# Tuning a nanobody against L-rhamnose mutarotase

The target is an L-rhamnose mutarotase from Actinomycetes, an enzyme that interconverts the sugar's α and β forms.

Target sequence: MGVRKIDESTEDEGVDVERVCFTMRLKPERVADYLAAHETVWPEMLDALRETGWSDYSLFVDREEALVVGFLETDDFEGAIAAMNEREVNARWQATMAGFFAEETAPDRTMKRLTEYFRLRGGAEGSAERCCDPSAEGACDRGSHVTRPDQAS

Starting nanobody: QVQLVESGGGLVQAGGSLRLSCAASGYTISTGIMGWFRQAPGKEREGVAAMLPSGGSTLYADSVKGRFTISRDKGKNTVYLQMDSLKPEDTATYYCAAALFALLLVGLHHWGQGTQVTVSS

Predicted structure:
Amino acid sequence: MGVRKIDESTEDEGVDVERVCFTMRLKPERVADYLAAHETVWPEMLDALRETGWSDYSLFVDREEALVVGFLETDDFEGAIAAMNEREVNARWQATMAGFFAEETAPDRTMKRLTEYFRLRGGAEGSAERCCDPSAEGACDRGSHVTRPDQAS
Amino acid sequence: QVQLVESGGGLVQAGGSLRLSCAASGYTISTGIMGWFRQAPGKEREGVAAMLPSGGSTLYADSVKGRFTISRDKGKNTVYLQMDSLKPEDTATYYCAAALFALLLVGLHHWGQGTQVTVSS
Repeated sequence: MGVRKIDESTEDEGVDVERVCFTMRLKPERVADYLAAHETVWPEMLDALRETGWSDYSLFVDREEALVVGFLETDDFEGAIAAMNEREVNARWQATMAGFFAEETAPDRTMKRLTEYFRLRGGAEGSAERCCDPSAEGACDRGSHVTRPDQAS
Repeated sequence: QVQLVESGGGLVQAGGSLRLSCAASGYTISTGIMGWFRQAPGKEREGVAAMLPSGGSTLYADSVKGRFTISRDKGKNTVYLQMDSLKPEDTATYYCAAALFALLLVGLHHWGQGTQVTVSS
């Protein structure tokens, strides 16, 4: 399992990773089409994302609420966007996605970047690792910062 | 608030020319991908031309290469589509679009309201 190389001194030495979370509200009748379009993301598009500094990029959906939540990490969000805007593959991808969803005209009210207001920091044995791995088995059910009763003393 | 307003559509004979304009407000056209799309009745909206923010690199649909030219005037914050050698199959509503935030796999665009182009045989 690939885990980023992290130790306390590296984190303290200012590895400045932006954590970006955004929401997007779809029209309910468009949710299925939107999800289907992401089944066919071109390998060249994925490569461009990796080359321009996007990591841990995930899109989550609540189909009933037509809500998509995106999360990613990057060293420089504005710079990564500017770099992607210079990629021809991205222009082709956006044109393809526009063709499926072109009837919507209110993107300013549709997409919103959220502010991170709380983060539970992981230690070396934090939740970023697979707790149920035999090598980490002794900490599996408490391998992350947990609210277990054993801290009462 | 981003607004894109198209103009310049109309009726033209086959072989003729039109120039479409897209005036932008609330958005600086050289900061993202700008494009033109079209939609004929009963068909999906399709990309026609796009311009990347730096250097003016351009992309065109195969059906319009050599006939259409996208350009911009940064001073007027306006994008253009010069349409030459028009054919009846170019008949469609033409929309200006801006891809904001790179739209990483997301696909959101700001759209104008569209301008009609009709090419008679």

The site includes a largely hydrophobic pocket lined by target F22, M24, Y34, H38, W54, Y57 and W93, bordered by a mostly helical stretch from N85 to A98. All structures and outcomes here come from a prediction model, and real binding may differ.

Numbering is sequential along each chain, not by an antibody scheme. Substituted residues belong to the binder, and the residues they contact belong to the target. Each variant is built on the parent, the best design so far, and its substitutions carry forward only if it beats that parent.

## S54F and L59F

Problem: In CDR2, S54 hydrogen-bonds to target E86 through both backbone and side chain, and L59 rests against E88. If both become phenylalanine, is the binder predicted to lose grip?

Solution: Yes, its predicted grip loosens sharply. No reliable pose emerges. Phenylalanine cannot replace the serine hydroxyl, and two rings may crowd this acidic edge.

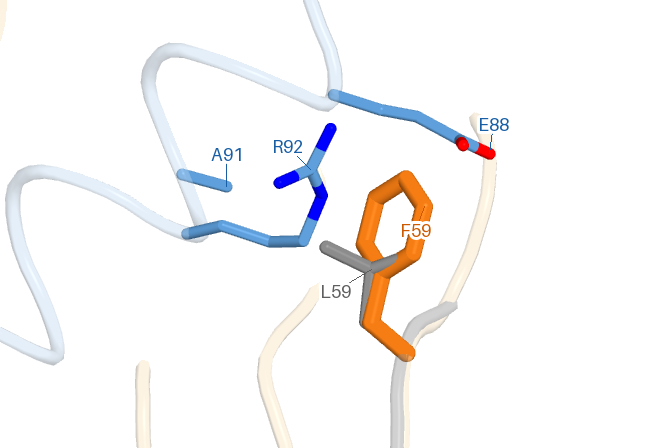
L59F on the parent's pose near E88, A91 and R92, with the old side chain gray, the new one orange and target residues blue. These views use one predicted model apiece and draw its polar contacts as dashes; the text follows the consensus of the predictions, so the two can differ.

## S54R and L105F

Problem: S54 holds target E86, while CDR3's L105 nestles among H38, V41, M45, L49, Y57 and W93. How does this variant stack up against the parent?

Solution: Far behind in predicted binding. R54 forms a salt bridge with E86 but gives up serine's hydrogen bonds. F105 loses M45 and L49, and binder V106 leaves F22 and Y34, suggesting that the ring displaces the loop.

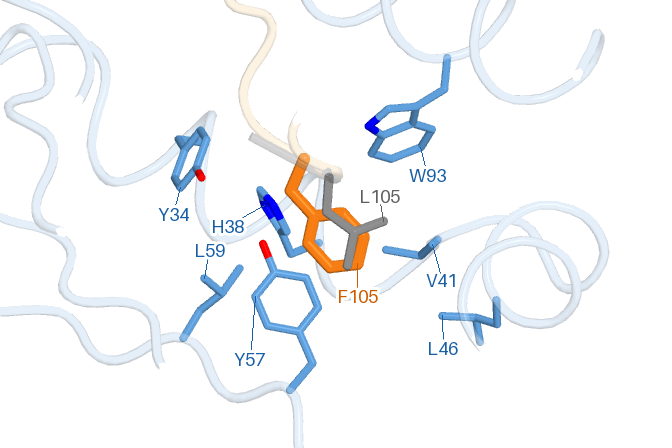
L105F near target H38, V41, Y57 and W93.

## L52Y, L59Y, F101Y and L105A

Problem: L52 touches target E86 and E88, L59 touches E88, binder F101 meets I81 and M111, and L105 occupies the pocket. Do these substitutions leave predicted binding better or worse?

Solution: Much worse, with no dependable pose. Alanine probably leaves pocket space empty, though any of the tyrosines could share the blame.

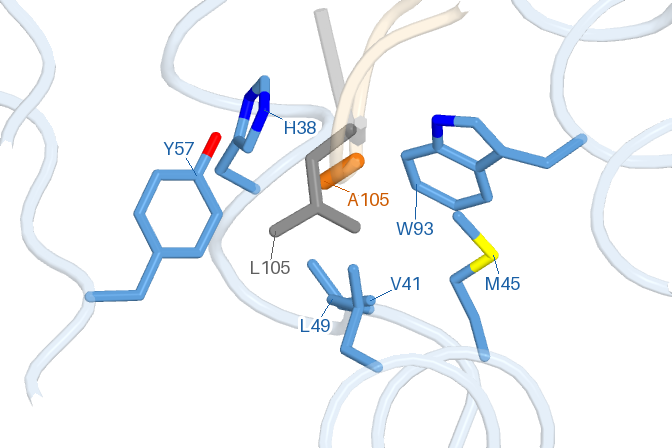
L105A among target H38, V41, M45, L49, Y57 and W93.

## L103P and H109A

Problem: In CDR3, L103 only grazes target Q94, while H109 lies against Q94 and A98. Would this variant lose grip?

Solution: Yes, its modelled grip loosens. P103 merely brushes Y57 and Q94, and A109 loses histidine's packing. The proline apparently gains too little here to offset that loss.

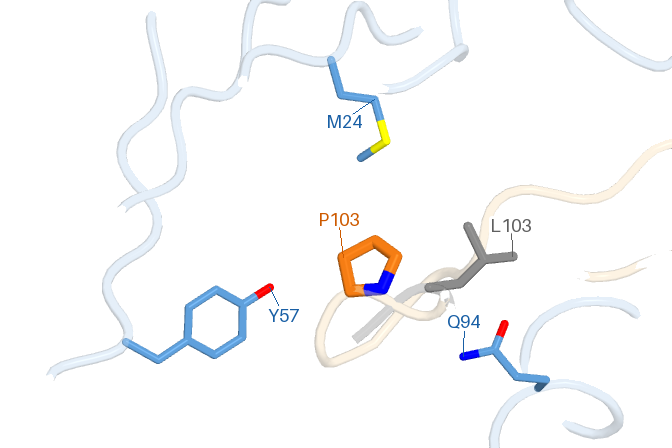
L103P near target M24, Y57 and Q94.

## P53G and S54T

Problem: CDR2's P53 sits against target N85 and E86, and S54 bonds to E86. Where does this variant stand against the parent?

Solution: Behind it in predicted binding. T54 keeps the E86 hydrogen bonds, and G53 adds a backbone bond to N85. The contacts do not explain the decline, though losing proline's rigidity might.

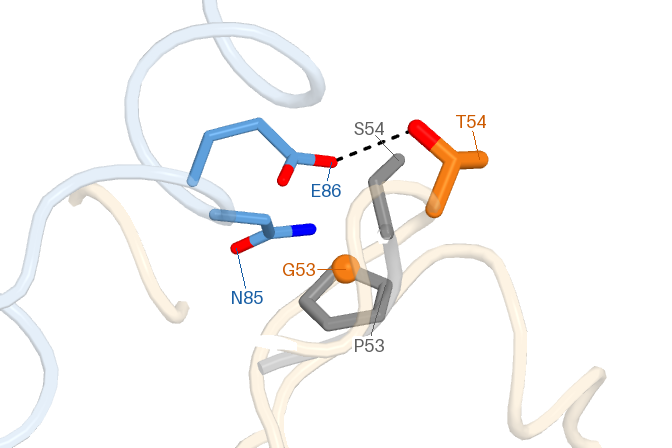
P53G and S54T beside target N85 and E86.

## L103T and L108Y

Problem: L103 skims target Q94, and CDR3's L108 touches P107, T110 and M111. Is binding expected to be better or worse?

Solution: Neither; predicted binding is about equal, so the parent stays. T103 meets W54 and makes a backbone bond to Q94, while Y108 trades leucine's partners for Q94. Gains and losses seem to cancel.

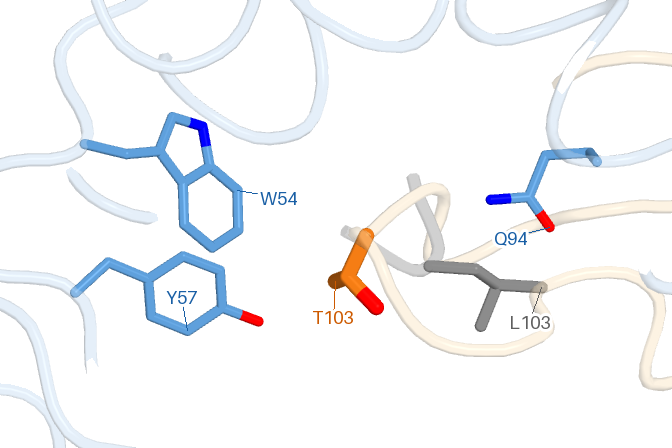
L103T near target W54, Y57 and Q94.

## S54H and G107Y

Problem: S54 bonds to target E86, and CDR3's G107 lightly touches Q94, M97 and A98. Would these two rings weaken the hold?

Solution: Yes, the predicted hold weakens greatly, and no trustworthy pose appears. Histidine may disturb the E86 bonds, or tyrosine may be too large beside the helix.

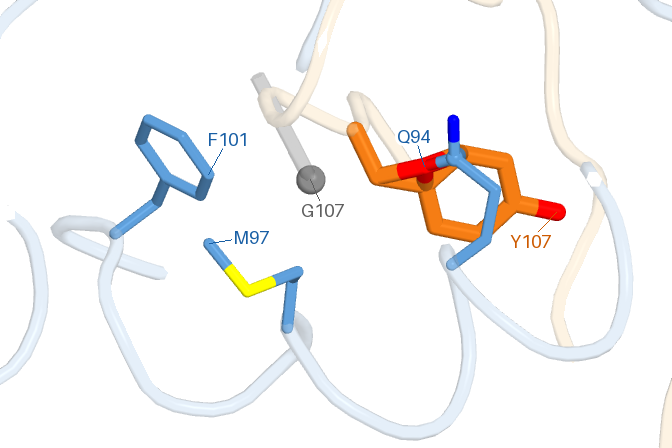
G107Y near target Q94, M97 and F101.

## L52T, S54L, L105Y and V106T

Problem: L52 and S54 contact target E86, L105 sits in the pocket, and CDR3's V106 rests on F22 and M24. How does this variant compare with the parent?

Solution: It falls far behind in predicted binding, without a credible pose. It removes a hydroxyl beside E86 and adds hydroxyls to greasy surroundings, and either could hurt.

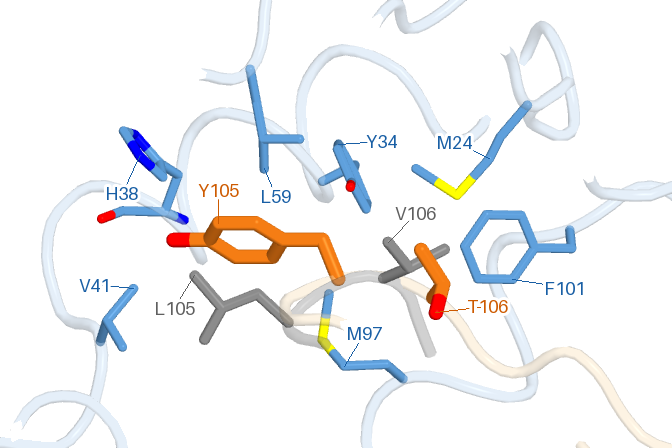
L105Y and V106T near target M24, Y34, H38 and V41.

## L52I and A102V

Problem: L52 touches target E86 and E88, while binder A102, in CDR3, grazes I81, N85, N90 and Q94. Does branching these side chains help or harm binding?

Solution: Predicted binding is worse. I52 loses E88, and V102 only brushes Q94. Binder L104 leaves W54 and L105 leaves M45, so valine may nudge the loop aside.

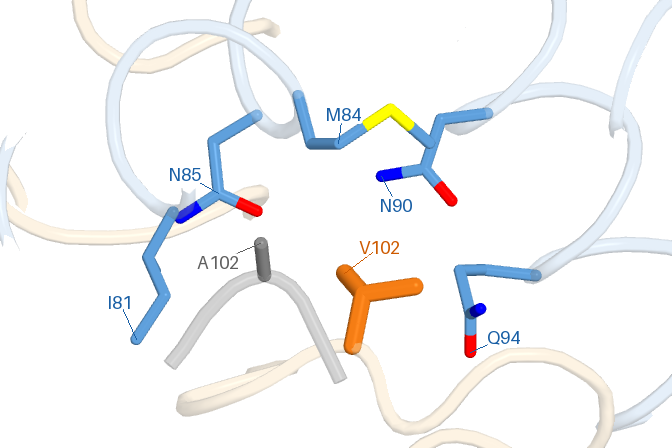
A102V near target I81, N85, N90 and Q94.

## L103P and L105T

Problem: L103 hardly reaches target Q94, whereas L105 is well enclosed by the pocket. Would this variant lose grip?

Solution: Yes, its computed grip loosens. P103 now meets L49, W54 and M84 and makes a backbone bond to Y57, while T105 moves to F22, M24 and L59. The small, polar threonine probably replaces leucine poorly.

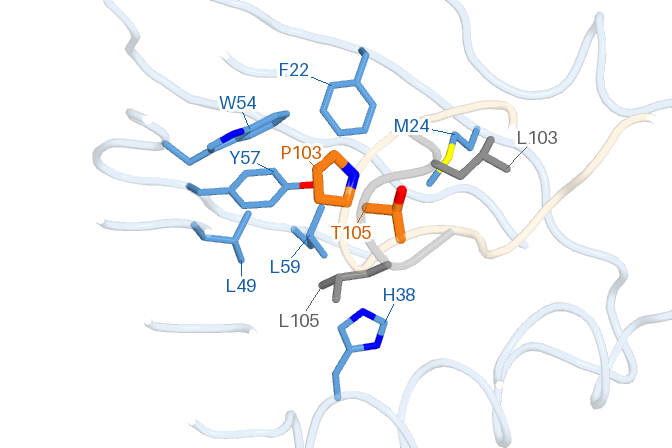
L105T and L103P, with the parent laid onto the new pose, near target F22, M24, W54 and Y57.

## P53A and A102V

Problem: P53 lies against target N85 and E86, and binder A102 skims I81, N85, N90 and Q94. How does this variant stack up?

Solution: Far behind the parent in predicted binding. A53 scarcely reaches N85 and E86, and V102 presses on Q94. CDR3 loses W54 and M45 contacts as it does with L52I and A102V, so the steeper fall hints that P53 matters.

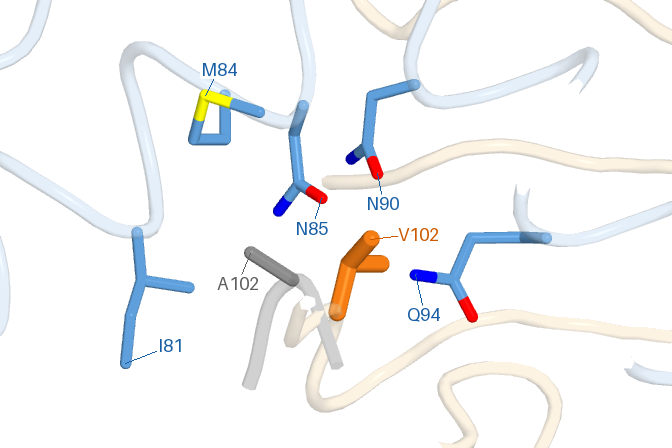
A102V beside target M84, N85, N90 and Q94.

## A99M and L103P

Problem: CDR3's A99 has no lasting target contact, and L103 just brushes Q94. Do these substitutions leave binding better or worse?

Solution: Better, by prediction, and this variant becomes the parent. The pose shifts: M99 reaches Q94, and P103 settles against F22, W54, F77 and M111, with a backbone bond to Y57. Proline suits an aromatic pocket, but it fares poorly in the earlier pairings, so the gain probably depends on its company.

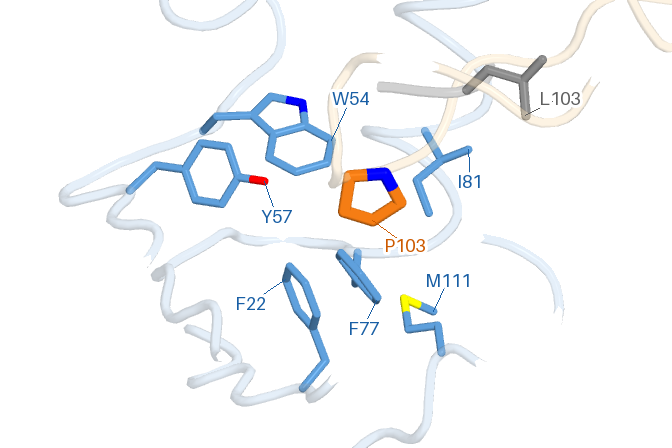
L103P, with the previous parent laid onto the new pose, near target F22, W54, Y57, F77 and M111.

## L52V, S54T, L105P and G107E

Problem: L52 now touches target A91, and S54 still holds E86. L105 meets H38, V41 and L49, with backbone bonds to W93 and Q94, and G107 also bonds to Q94. Would this variant lose grip?

Solution: Yes, its predicted grip loosens greatly. T54 keeps E86 and V52 moves there, but the pose shifts, taking P105 and E107 to M24 and pulling binder F101 off L49, M84 and N85. Proline lacks a backbone NH, which may help unseat position 105.

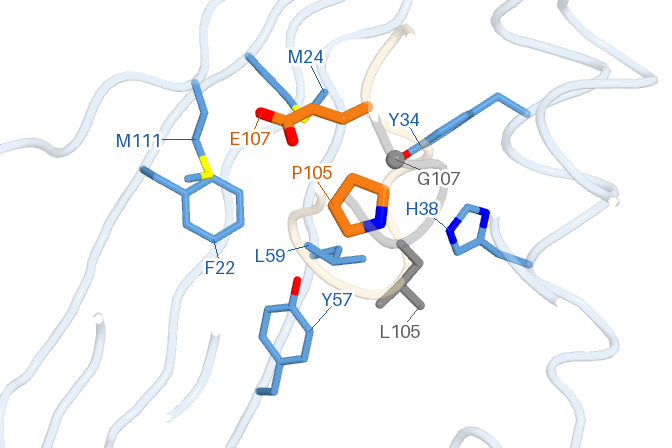
L105P and G107E near target F22, M24, Y34 and L59.

## G107P and H109L

Problem: G107 makes a backbone bond to target Q94, and H109 bonds to Q94 while touching M97 and A98. How does this variant compare with the parent?

Solution: Roughly level in predicted binding, so the parent stays. P107 rests on Q94 and M97, and L109 on A98. Nonpolar packing seems to compensate for the lost hydrogen bonds.

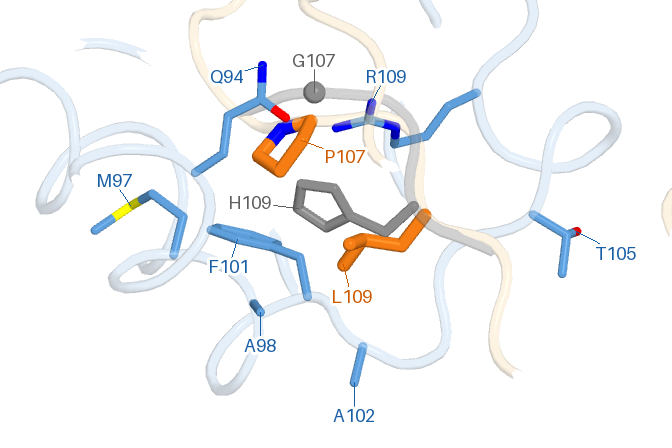
H109L and G107P near target Q94, M97 and A98.

## M99F, P103Q, G107L and L108F

Problem: M99 and G107 contact target Q94, P103 sits among the pocket's aromatics, and L108 grazes D108 and R109. Is binding better or worse after these substitutions?

Solution: Much worse, by prediction. The pose shifts, and although F99, L107 and F108 all find partners, Q103 keeps only W54. Losing proline's compact fit is a plausible cause, as is the added bulk.

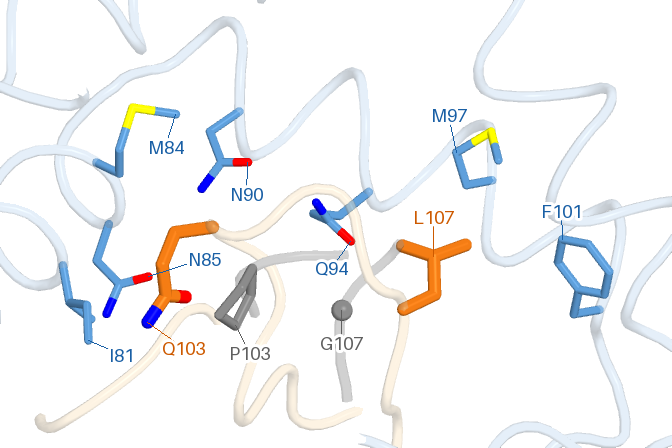
P103Q and G107L, with the parent laid onto the new pose, near target I81, M84, Q94 and M97.

## L52Y, S54R, M99T and L105T

Problem: L52 touches target A91, S54 holds E86, M99 meets Q94, and L105 lies against H38, V41 and L49. Would this variant lose grip?

Solution: Yes, its predicted grip is far looser, and no convincing pose forms. L52Y, S54R and L105T each appear in earlier weak variants, so none can be singled out.

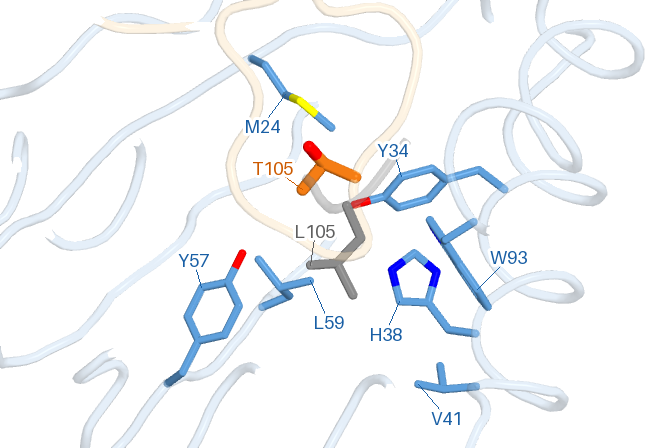
L105T near target H38, V41, Y57 and W93.

## A102N and L104E

Problem: Binder A102 now has no stable contact. CDR3's L104 touches target M24, Y34, H38 and V68, with a backbone bond to H38. How does this variant stack up?

Solution: Ahead in predicted binding, and it becomes the parent. E104 keeps the H38 bond, lies against F22, M24 and Y34, and hydrogen-bonds to Y34, while N102 only brushes M24 and M111. A pocket that binds sugar may welcome a polar group, though the two substitutions are not tested apart.

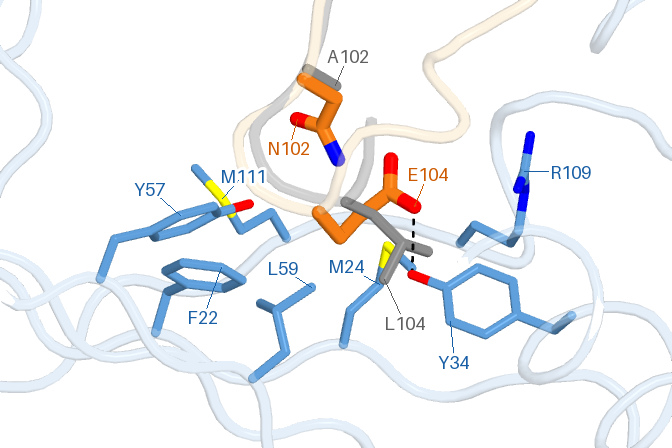
L104E and A102N near target F22, M24, Y34 and R109.

## L100N, L105M, G107P and H109L

Problem: CDR3's L100 grazes target N85 and Q94, and L105 touches H38, L49 and Y57. G107 bonds to R109 through its backbone, and H109 contacts Q94, M97 and A98. Is binding better or worse with these substitutions?

Solution: Predicted binding is better, and all four are kept. N100 makes a backbone bond to Q94, and flexible M105 fits against H38, V41 and Y57. P107 rests on Q94 and M97, while L109 touches A98 and pairs backbones with A106. G107P and H109L are neutral on the earlier parent, so the gain may come from N100, M105 or the changed context.

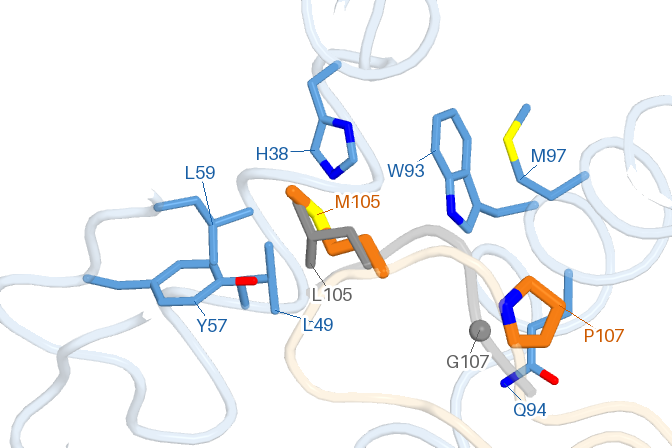
L105M and G107P near target H38, Y57, W93, Q94 and M97.

## The resulting design

The best design carries A99M, L100N, A102N, L103P, L104E, L105M, G107P and H109L, all in CDR3. It has a confidently modelled interface and is predicted to bind far better than the start.

Final sequence: QVQLVESGGGLVQAGGSLRLSCAASGYTISTGIMGWFRQAPGKEREGVAAMLPSGGSTLYADSVKGRFTISRDKGKNTVYLQMDSLKPEDTATYYCAAMNFNPEMVPLLHWGQGTQVTVSS

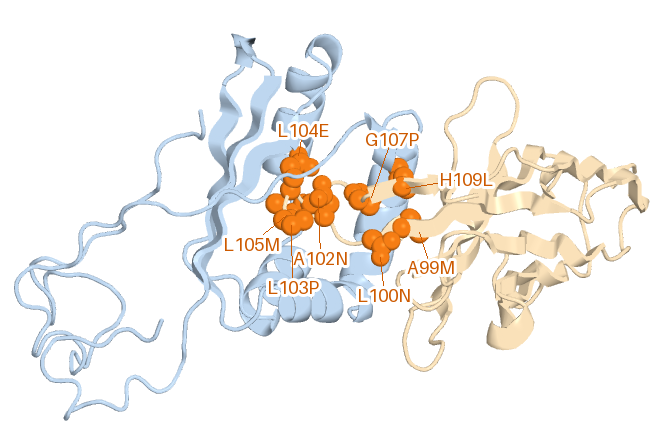
The whole final complex, with the target pale blue, the binder pale orange and side chains that differ from the start as orange spheres.

## What this target wants

The predictions favor a CDR3 that fills the pocket with mostly nonpolar side chains. Binder F101 lies against target M45, L49, W54, I81 and M84, a compact proline at 103 sits among the aromatics, and leucine or methionine at 105 meets H38, V41 and Y57. Glutamate suits position 104, where it forms a salt bridge with target R109 in the final model. Along the helix, binder M99, N100 and P107 engage Q94, and L109 covers A98.

In CDR2, the predictions favor keeping P53 and the small hydroxyl of S54 beside target E86. They disfavor bulky residues at 54, valine at 102, and aromatic, small or rigid replacements at 105. Because every variant combines substitutions, these preferences remain inferences about which change matters.